User: The target is a PARP catalytic domain-containing protein from Clupeocephala, possibly just one domain of it, and the binder is a nanobody.

Target sequence: LSGNNFSVFGNYDKTYVMYHGTTSSSAQSILKSGFKQSSGGMLGRGVYLSRDLEKASRYPIDLDEHLRVVIKVKVRVGKVKAIDCQNHPLQKTWHDKGYDTAWVPPNCGMVKSGLEENCVWDPERIKIIDTIKPKPFSSPAT

Starting nanobody: DVQLQESGGGLVQAGGSLRLSCAASGSLDAFNYAGWWRQAPGKEREFVARIFTPSFSYLADSVKGRFTISIDSAENTLALQMNRLKPEDTAVYYCFAHYGRDYWGQGTQVTVSS

Folding the sequences together gives this model.
Amino acid sequence: LSGNNFSVFGNYDKTYVMYHGTTSSSAQSILKSGFKQSSGGMLGRGVYLSRDLEKASRYPIDLDEHLRVVIKVKVRVGKVKAIDCQNHPLQKTWHDKGYDTAWVPPNCGMVKSGLEENCVWDPERIKIIDTIKPKPFSSPAT
Amino acid sequence: DVQLQESGGGLVQAGGSLRLSCAASGSLDAFNYAGWWRQAPGKEREFVARIFTPSFSYLADSVKGRFTISIDSAENTLALQMNRLKPEDTAVYYCFAHYGRDYWGQGTQVTVSS
């Protein structure tokens, strides 16, 4: 899984542009008070983000597009663990093992859409830089 | 160890304007965000405005359209321009910055008379 990899040279200082799709009301809360860790999810606790704007634009899936907001951020990812299969031994414990970000690579079979996902443990690594409208896509669903 | 110091408060008639400034001992560019909160007598401290980048900010609904927040990188100051002031804007205004933790100034009093 070499495509779209994070740095392989041990440089944990790298910053990446990522996106967070959410509701208008949740976006207002985030802009007012900052990101908070989710209580759970596929990769456990953290803030879920994608480098893929199209992926972020699809969420929340069951909401009208005009009620969606995409928050554009910069993320200092730190030490990244690739989680590339369901039931990976570190799928929910990667942070306990010293990783700062968990990454689901594209097309590895964990995410139905085949698009990447990241879980960042510490909200302080995330700097908000803009809000943007969701990117239109050809399918009205999924 | 970051020090924040507000200035520009005072007494102003309703409809008037004030400009608050906040000087910082550390670079404001290093913070995740900075902003202003205020506290009226007998009330909880409330959010006023937050700036994330020189071109991206978020203001409370109660001040949107009347207040503007900005950063002057050359002076390393955070500013709050307050226009069309109302008596309900009367409060102590606190400068705020966040990087790993919250840093607060001591506050500056704004009093808006009717």
């Amino acid at each position: 899984l070499s495509g779209n990899n994070f740095s392989v040279f041990g440089n944990y200082d790298k910053t990446y542009v990522m996106y967070h799709g959410t509701t208008s009301s949740s976006a207002q809360s985030i802009l007012k008070s900052g990101f908070k860790q989710s209580s759970g999810g596929m990769l456990g606790r953290g803030v879920y983000l994608s480098r893929d704007l199209e992926k972020a634009s699809r969420y929340p899936i069951d909401l009208d597009e005009h009620l969606r907001v995409v928050i554009k951020v910069k993320v200092r990812v730190g030490k990244v663990k690739a989680i590339d299969c369901q039931n990976h031994p570190l799928q929910k414990t990667w942070h306990d093992k010293g990783y700062d970000t968990a990454w689901v690579p594209p097309n590895c079979g964990m995410v139905k859409s085949g698009l990447e996902e990241n879980c960042v443990w510490d909200p302080e690594r995330i700097k908000i830089i803009d809000t943007i409208k969701p990117k239109p896509f050809s399918s009205p669903a999924t | 160890d970051v020090q924040l110091q507000e200035s520009g408060g005072g007494l102003v008639q309703a409809g008037g304007s004030l400009r608050l400034s906040c000087a910082a001992s550390g670079s404001l560019d290093a913070f995740n965000y900075a902003g202003w909160w205020r506290q009226a007598p007998g009330k909880e401290r409330e959010f006023v405005a937050r700036i994330f980048t020189p071109s991206f900010s978020y203001l409370a609904d109660s001040v949107k359209g009347r207040f503007t927040i900005s950063i002057d990188s050359a002076e390393n100051t955070l500013a709050l321009q307050m226009n069309r002031l109302k008596p309900e804007d009367t409060a102590v205004y606190y400068c705020f910055a966040h990087y790993g933790r919250d840093y607060w100034g001591q506050g500056t009093q704004v009093t808006v008379s009717s």

What site does the nanobody face?

Reply: It faces the target's helical residues Leu31, Lys32 and Glu124, and strand residues including Arg76 and Lys127 through Thr131. Numbering is sequential along each chain and follows no antibody scheme. All structures and outcomes here come from computation rather than experiment.

User: The first variant changes Phe56 to Leu in the binder's CDR2. Phe56 lies against target Leu31 and Ile128 through Thr131. True or false: the nanobody no longer binds as well.

Reply: False; it is predicted to bind better, and this becomes the working design. Leu56 touches only target Leu31 and Asp130, while the backbones of binder Asp29 and Phe31 gain hydrogen bonds to target Lys127. Binder Asn32 loses a bond to target Glu124, and binder Phe47 leaves target Lys32. The smaller side chain may let CDR1 settle against the strand.

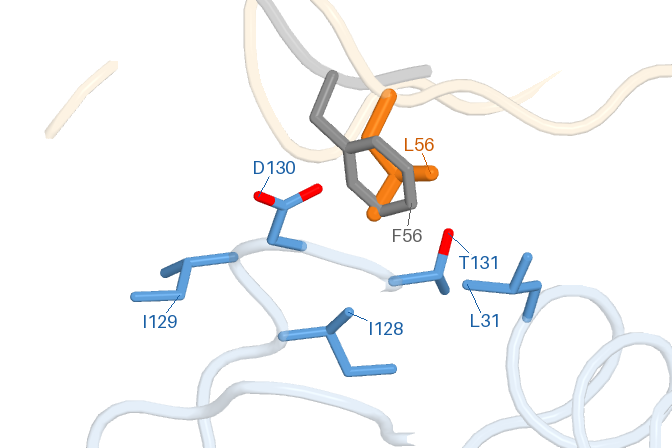
Phe56 to Leu beside target Leu31 and Ile128 through Thr131, with the old side chain gray, the new one orange and target residues blue. Here and below, any dashes link polar atoms that lie close in one sampled model; some don't hold up in repeat predictions, and the text doesn't count them.

User: Ser55 to Thr alters a CDR2 residue with no lasting target contact. I'm worried it might wreck binding. Should I be?

Reply: No, predicted binding is about the same. Thr55 makes no lasting contact either, so its extra methyl probably matters little. Ser55 stays.

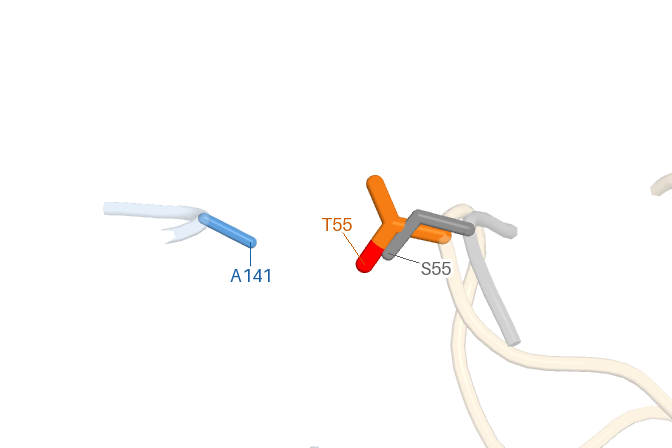
Ser55 to Thr, shown with target Ala141.

User: In CDR2, Arg50 hydrogen-bonds to the backbone of target Lys32, and Phe52 rests on target Leu31 and Ile128. Does Arg50 to Tyr with Phe52 to Trp reduce binding?

Reply: Yes, predicted binding falls sharply. The variant has no reliable placement on the target. Two bulky rings may crowd the site, though neither can be blamed individually.

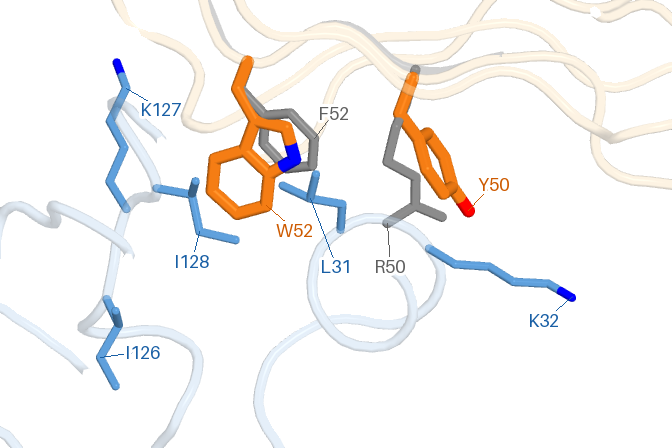
Arg50 to Tyr and Phe52 to Trp, overlaid on the working design's pose near target Leu31, Lys32 and Ile128.

User: Does Phe52 to Tyr with Tyr99 to Phe weaken binding? Phe52 covers target Leu31 and Ile128, while Tyr99 in CDR3 leans on target Arg76.

Reply: Yes, it is predicted to weaken greatly. Tyr52 keeps the packing and adds a hydrogen bond to the backbone of target Leu31, while Phe99 only grazes target Arg76 and Glu124. Burying a hydroxyl may cost more than its bond repays, or the looser CDR3 contact may matter.

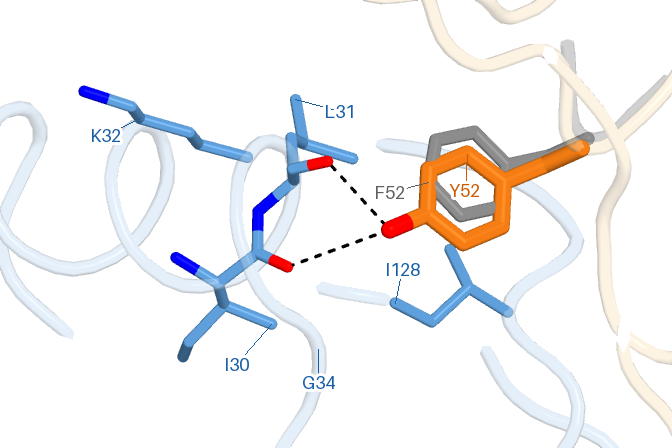
Phe52 to Tyr among target Leu31, Lys32 and Ile128.

User: Next come Arg50 to Lys and Asp102 to Asn. Arg50 bonds to the backbone of target Lys32, and Asp102 in CDR3 has no stable contact. True or false: this binds less well than the working design.

Reply: False; predicted binding is far better, and both replacements enter the working design. Lys50 hydrogen-bonds to the backbones of target Leu31 and Lys32 and lies along the latter. Binder Leu56 also reaches target Thr131, while Asn102 still has no stable partner. Lysine's compact charged tip may suit those backbone carbonyls, although removing the negative charge at binder position 102 could contribute.

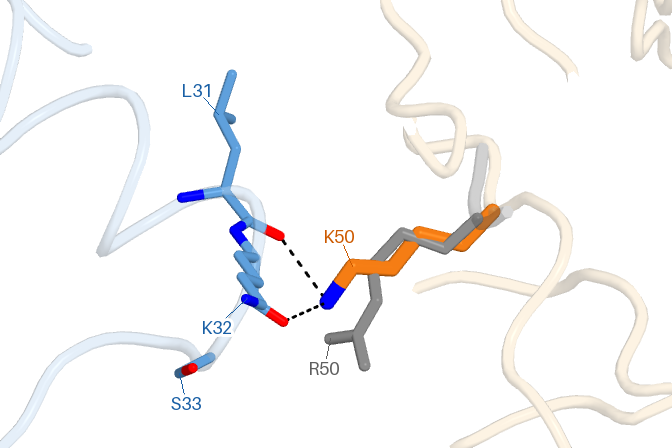
Arg50 to Lys beside target Leu31, Lys32 and Ser33.

User: Tyr58 to Gly removes a CDR2 ring that sits against target Leu31 and Lys32. Should I worry about binding?

Reply: Yes, it is predicted to become far worse, and no dependable bound arrangement emerges. Glycine offers no side chain for packing and may also loosen the backbone.

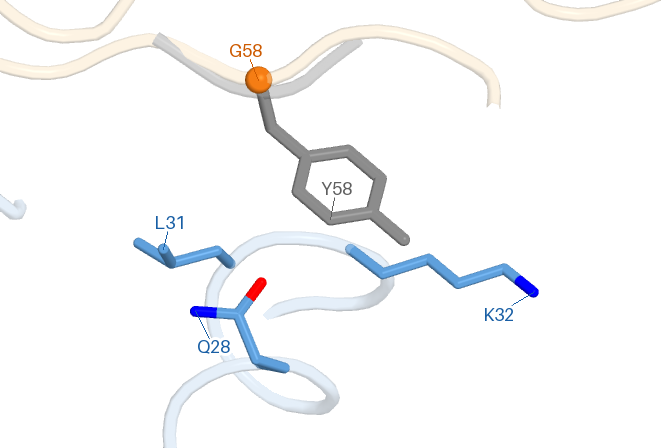
Tyr58 to Gly, overlaid on the working design's pose near target Gln28, Leu31 and Lys32.

User: Binder Lys50 bonds to the backbones of target Leu31 and Lys32, and binder Tyr99 now hydrogen-bonds to target Arg76. Does Lys50 to Arg with Tyr99 to Phe reduce binding?

Reply: Yes, it reduces predicted binding. Arg50 keeps only the bond to target Lys32, and Phe99 touches target Arg76 without bonding. Binder Thr53 loses its bond to the backbone of target Ile129, and binder Leu56 leaves target Thr131. Arginine's broader tip may displace CDR2, but this pair does not separate the causes.

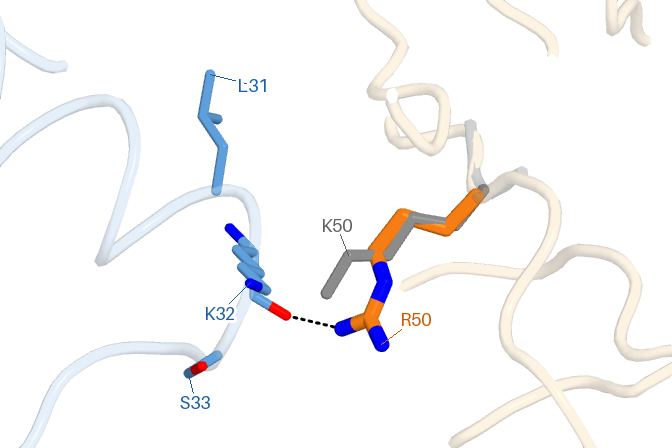
Lys50 to Arg beside target Leu31, Lys32 and Ser33.

User: Does Phe31 to Leu with Phe52 to Lys weaken binding? Phe31 in CDR1 bonds through its backbone to target Lys127, and Phe52 contacts target Leu31 and Ile128.

Reply: Yes, severely in the prediction, which cannot place the nanobody with confidence. A charged lysine probably suits that hydrophobic patch poorly, though the CDR1 replacement may also hurt.

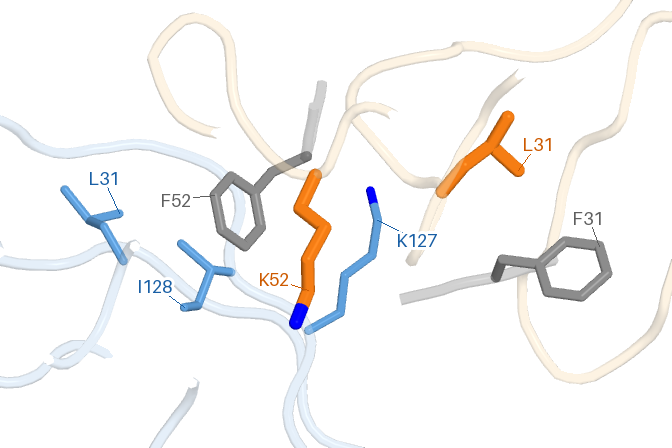
Binder Phe31 to Leu and Phe52 to Lys, with target Leu31, Lys127 and Ile128.

User: Now Lys50 to Arg comes with Tyr58 to Phe. Both existing residues contact target Leu31 and Lys32. True or false: binding falls below that of the working design.

Reply: True, it is predicted to bind far less well. Phe58 retains the packing, but Arg50 merely brushes those two target residues, and binder Thr53 loses its bond to target Ile129. Arginine again seems a poorer fit, and the missing hydroxyl may add to the loss.

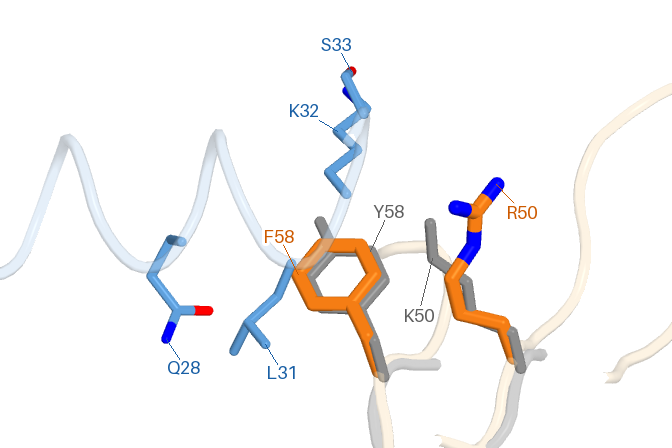
Lys50 to Arg and Tyr58 to Phe near target Gln28, Leu31 and Lys32.

User: Thr53 in CDR2 touches target Ile129 and bonds to its backbone, while binder Tyr99 bonds to target Arg76. I'm worried about Thr53 to Leu with Tyr99 to Asp. Should I be?

Reply: Yes, binding is predicted to worsen greatly. Leu53 only skims target Ile128 and Ile129, and Asp99 finds no stable partner despite its charge. Binder Asn32 and Gly100 lose bonds to target Glu124, and binder Leu56 leaves target Leu31. Losing polar anchors in two loops may shift the whole interface.

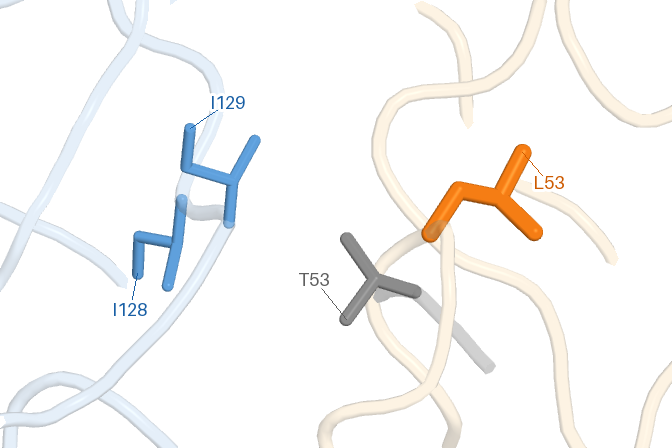
Thr53 to Leu beside target Ile128 and Ile129.

User: Does Phe31 to Gln with Phe52 to Met reduce binding? Phe31 has the backbone bond to target Lys127, and Phe52 sits on target Leu31 and Ile128.

Reply: Yes, computed binding drops steeply, with no trustworthy pose. Methionine is hydrophobic but may lack the flat shape needed here, and the Phe31 ring may help shape CDR1.

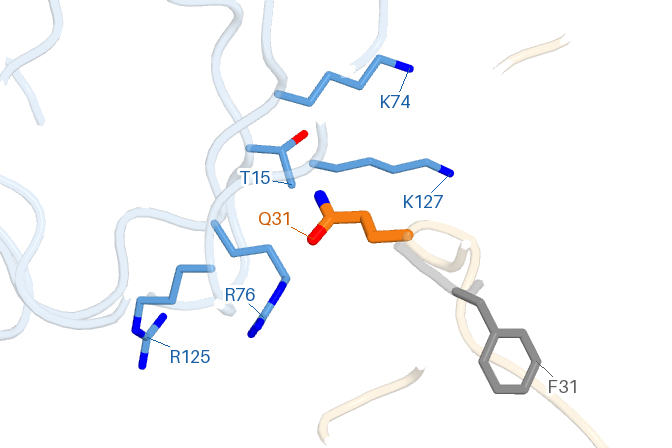
Phe31 to Gln, overlaid on the working design's pose near target Arg76, Arg125 and Lys127.

User: Does Tyr58 to Met alone weaken binding? That is the ring against target Leu31 and Lys32.

Reply: Yes, the predicted loss is large. Met58 touches both of those residues, although binder Leu56 slips off target Leu31. The contacts hardly explain so large a drop; perhaps the rigid ring braces its neighbours.

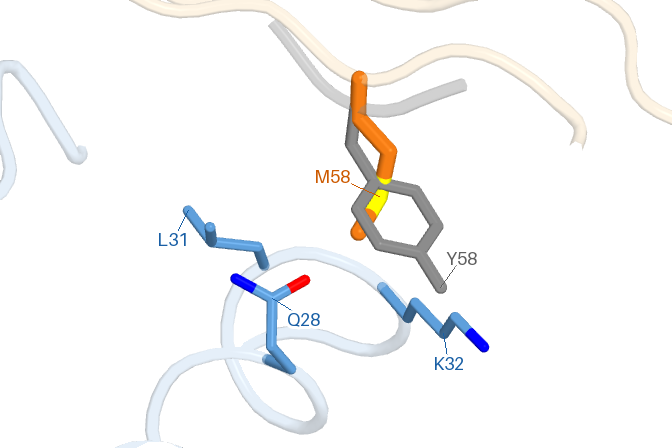
Tyr58 to Met near target Gln28, Leu31 and Lys32.

User: Take Tyr99 to Phe by itself, at the residue that hydrogen-bonds to target Arg76. True or false: the nanobody no longer binds as well.

Reply: False; it is predicted to bind about as well. Phe99 rests against target Arg76, so the hydroxyl seems dispensable. This points to Tyr52 and Arg50 as the likely liabilities in the earlier pairs containing Phe99. The working design keeps Tyr99.

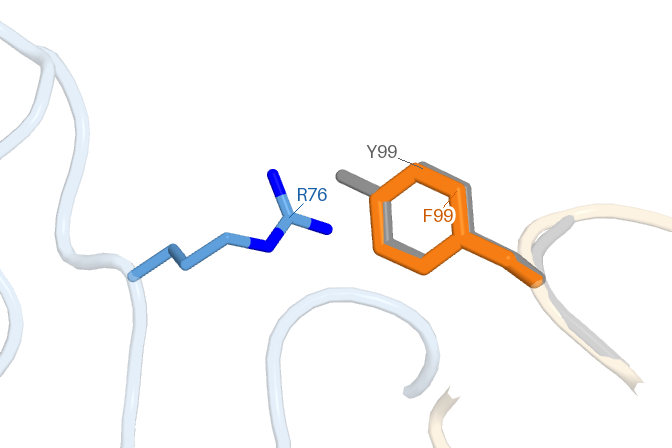
Tyr99 to Phe beside target Arg76.

User: Leu56 to Phe restores the starting residue where leucine touches target Leu31, Asp130 and Thr131. Should I worry about that?

Reply: Yes, binding is predicted to worsen. Phe56 adds contacts with target Ile128 and Ile129, but binder Asp29 and Thr53 lose their bonds to target Lys127 and Ile129, respectively. As the first variant suggests, the extra bulk may hold nearby polar groups away from the strand.

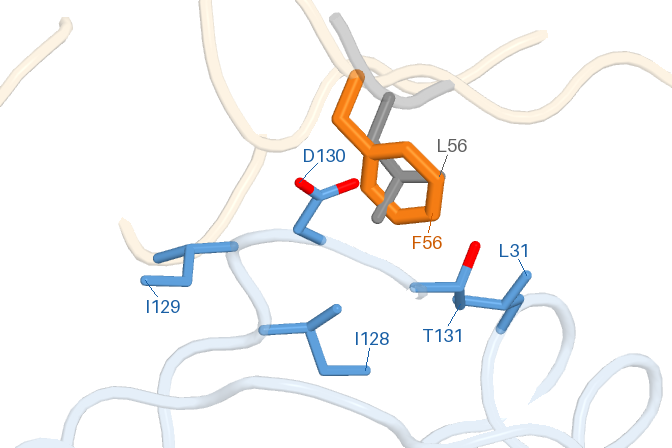
Leu56 to Phe beside target Leu31 and Ile128 through Thr131.

User: Does Phe31 to Trp with Leu56 to Tyr reduce binding? The Phe31 backbone bonds to target Lys127, and Leu56 meets target Leu31, Asp130 and Thr131.

Reply: Yes, modelled binding is far poorer, and the nanobody's position is uncertain. Tyr56 may crowd the strand as phenylalanine seems to, but Trp31 could share the blame.

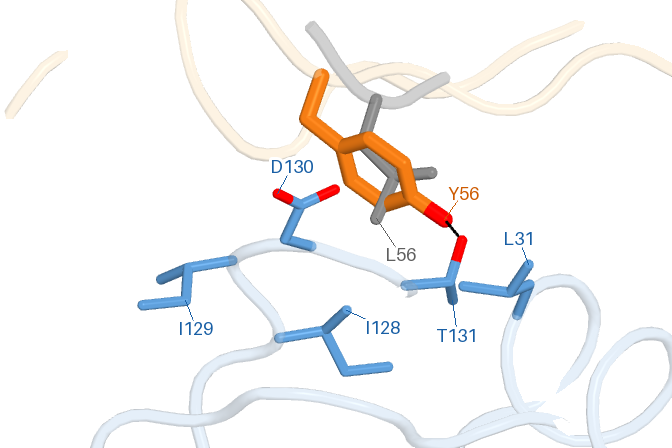
Leu56 to Tyr beside target Leu31 and Ile128 through Thr131.

User: Does Thr53 to His with Tyr99 to Asn weaken binding? The existing residues bond to the target's Ile129 backbone and Arg76, respectively.

Reply: Yes, it is expected to. His53 touches target Ile129 without the hydrogen bond, Asn99 has no lasting contact, and binder Gly100 loses its bond to target Glu124. Histidine probably cannot reproduce threonine's bonding geometry, and asparagine may be too short to reach the arginine.

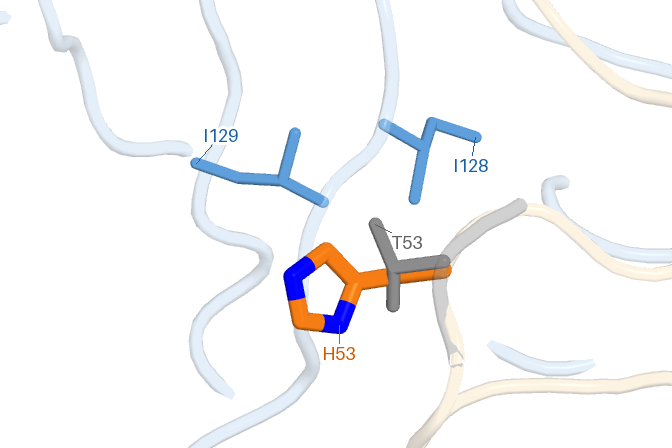
Thr53 to His beside target Ile128 and Ile129.

User: Phe52 to Ile changes only the residue lying on target Leu31 and Ile128. True or false: this binds less well than the working design.

Reply: True, predicted binding is far weaker, with no convincing docked arrangement. This single replacement suggests that hydrophobicity alone is insufficient: branched isoleucine probably cannot cover the patch as a flat ring does.

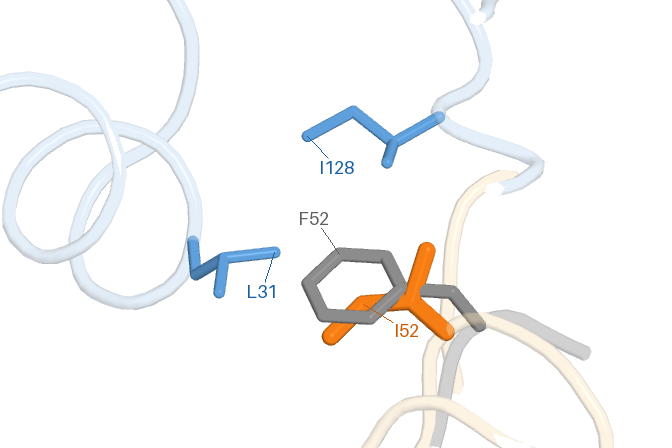
Phe52 to Ile beside target Leu31 and Ile128.

User: Binder Thr53 bonds to and touches target Ile129, while binder Leu56 contacts target Leu31, Asp130 and Thr131. Is Thr53 to Leu with Leu56 to Phe cause for worry?

Reply: Yes, binding is predicted to be far worse, and no reliable pose appears. Phe56 is already unfavourable alone, and losing threonine's hydroxyl plausibly deepens the loss.

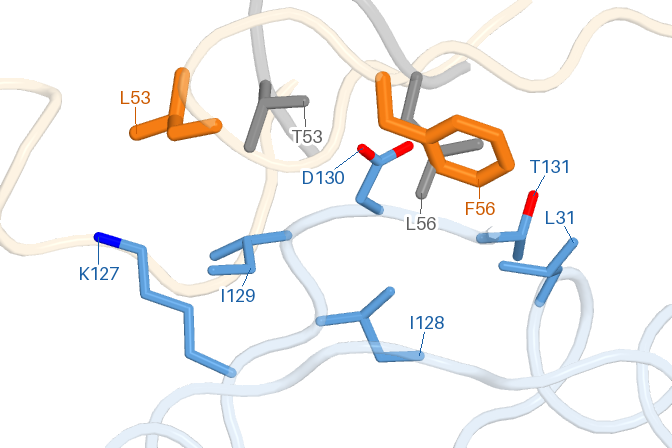
Thr53 to Leu and Leu56 to Phe near target Leu31 and Lys127 through Thr131.

User: Which design comes out best overall?

Reply: The one carrying Phe56 to Leu, Arg50 to Lys and Asp102 to Asn. It is predicted to bind far better than the starting nanobody, and its interface is modelled with confidence.

Final sequence: DVQLQESGGGLVQAGGSLRLSCAASGSLDAFNYAGWWRQAPGKEREFVAKIFTPSLSYLADSVKGRFTISIDSAENTLALQMNRLKPEDTAVYYCFAHYGRNYWGQGTQVTVSS

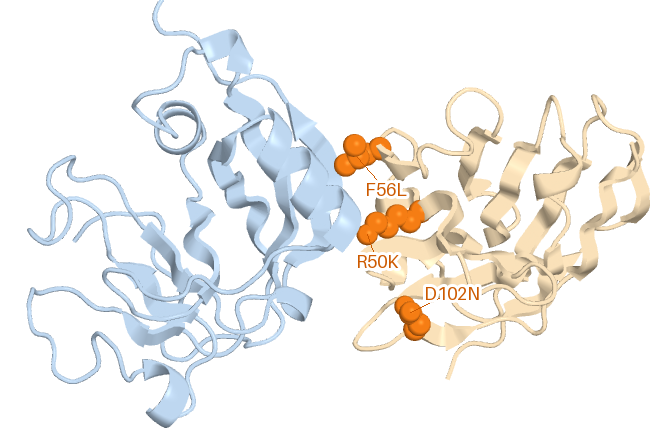
The whole final complex, with the target pale blue, the binder pale orange and side chains that differ from the start as orange spheres.

User: What does this target want from a binder?

Reply: The predictions favor a closely fitted CDR2 spanning the target's helix and strand. On the binder, that means Lys50 for the backbone carbonyls of target Leu31 and Lys32, a plain phenyl ring at position 52 over target Leu31 and Ile128, and Tyr58 against the helix. Small, polar Thr53 bonds to the backbone of target Ile129, while a modest leucine at binder position 56 seems to leave room for that bond.

Around this core, the backbones of binder Asp29 and Phe31 engage target Lys127, and binder Asn32, His98 and Gly100 engage target Glu124. Either tyrosine or phenylalanine at binder position 99 suits target Arg76. Binder position 55 tolerates threonine, and the separate contribution of Asn102 is unknown.

The predictions argue against arginine at binder position 50, aromatic bulk at 56, and replacing Phe52 or Tyr58. Variants that replace Phe31 or Thr53, or put a short polar residue at 99, also fare poorly, though that evidence comes only from paired replacements. At this site, preserving hydrogen bonds to the backbone appears more useful than adding contact area.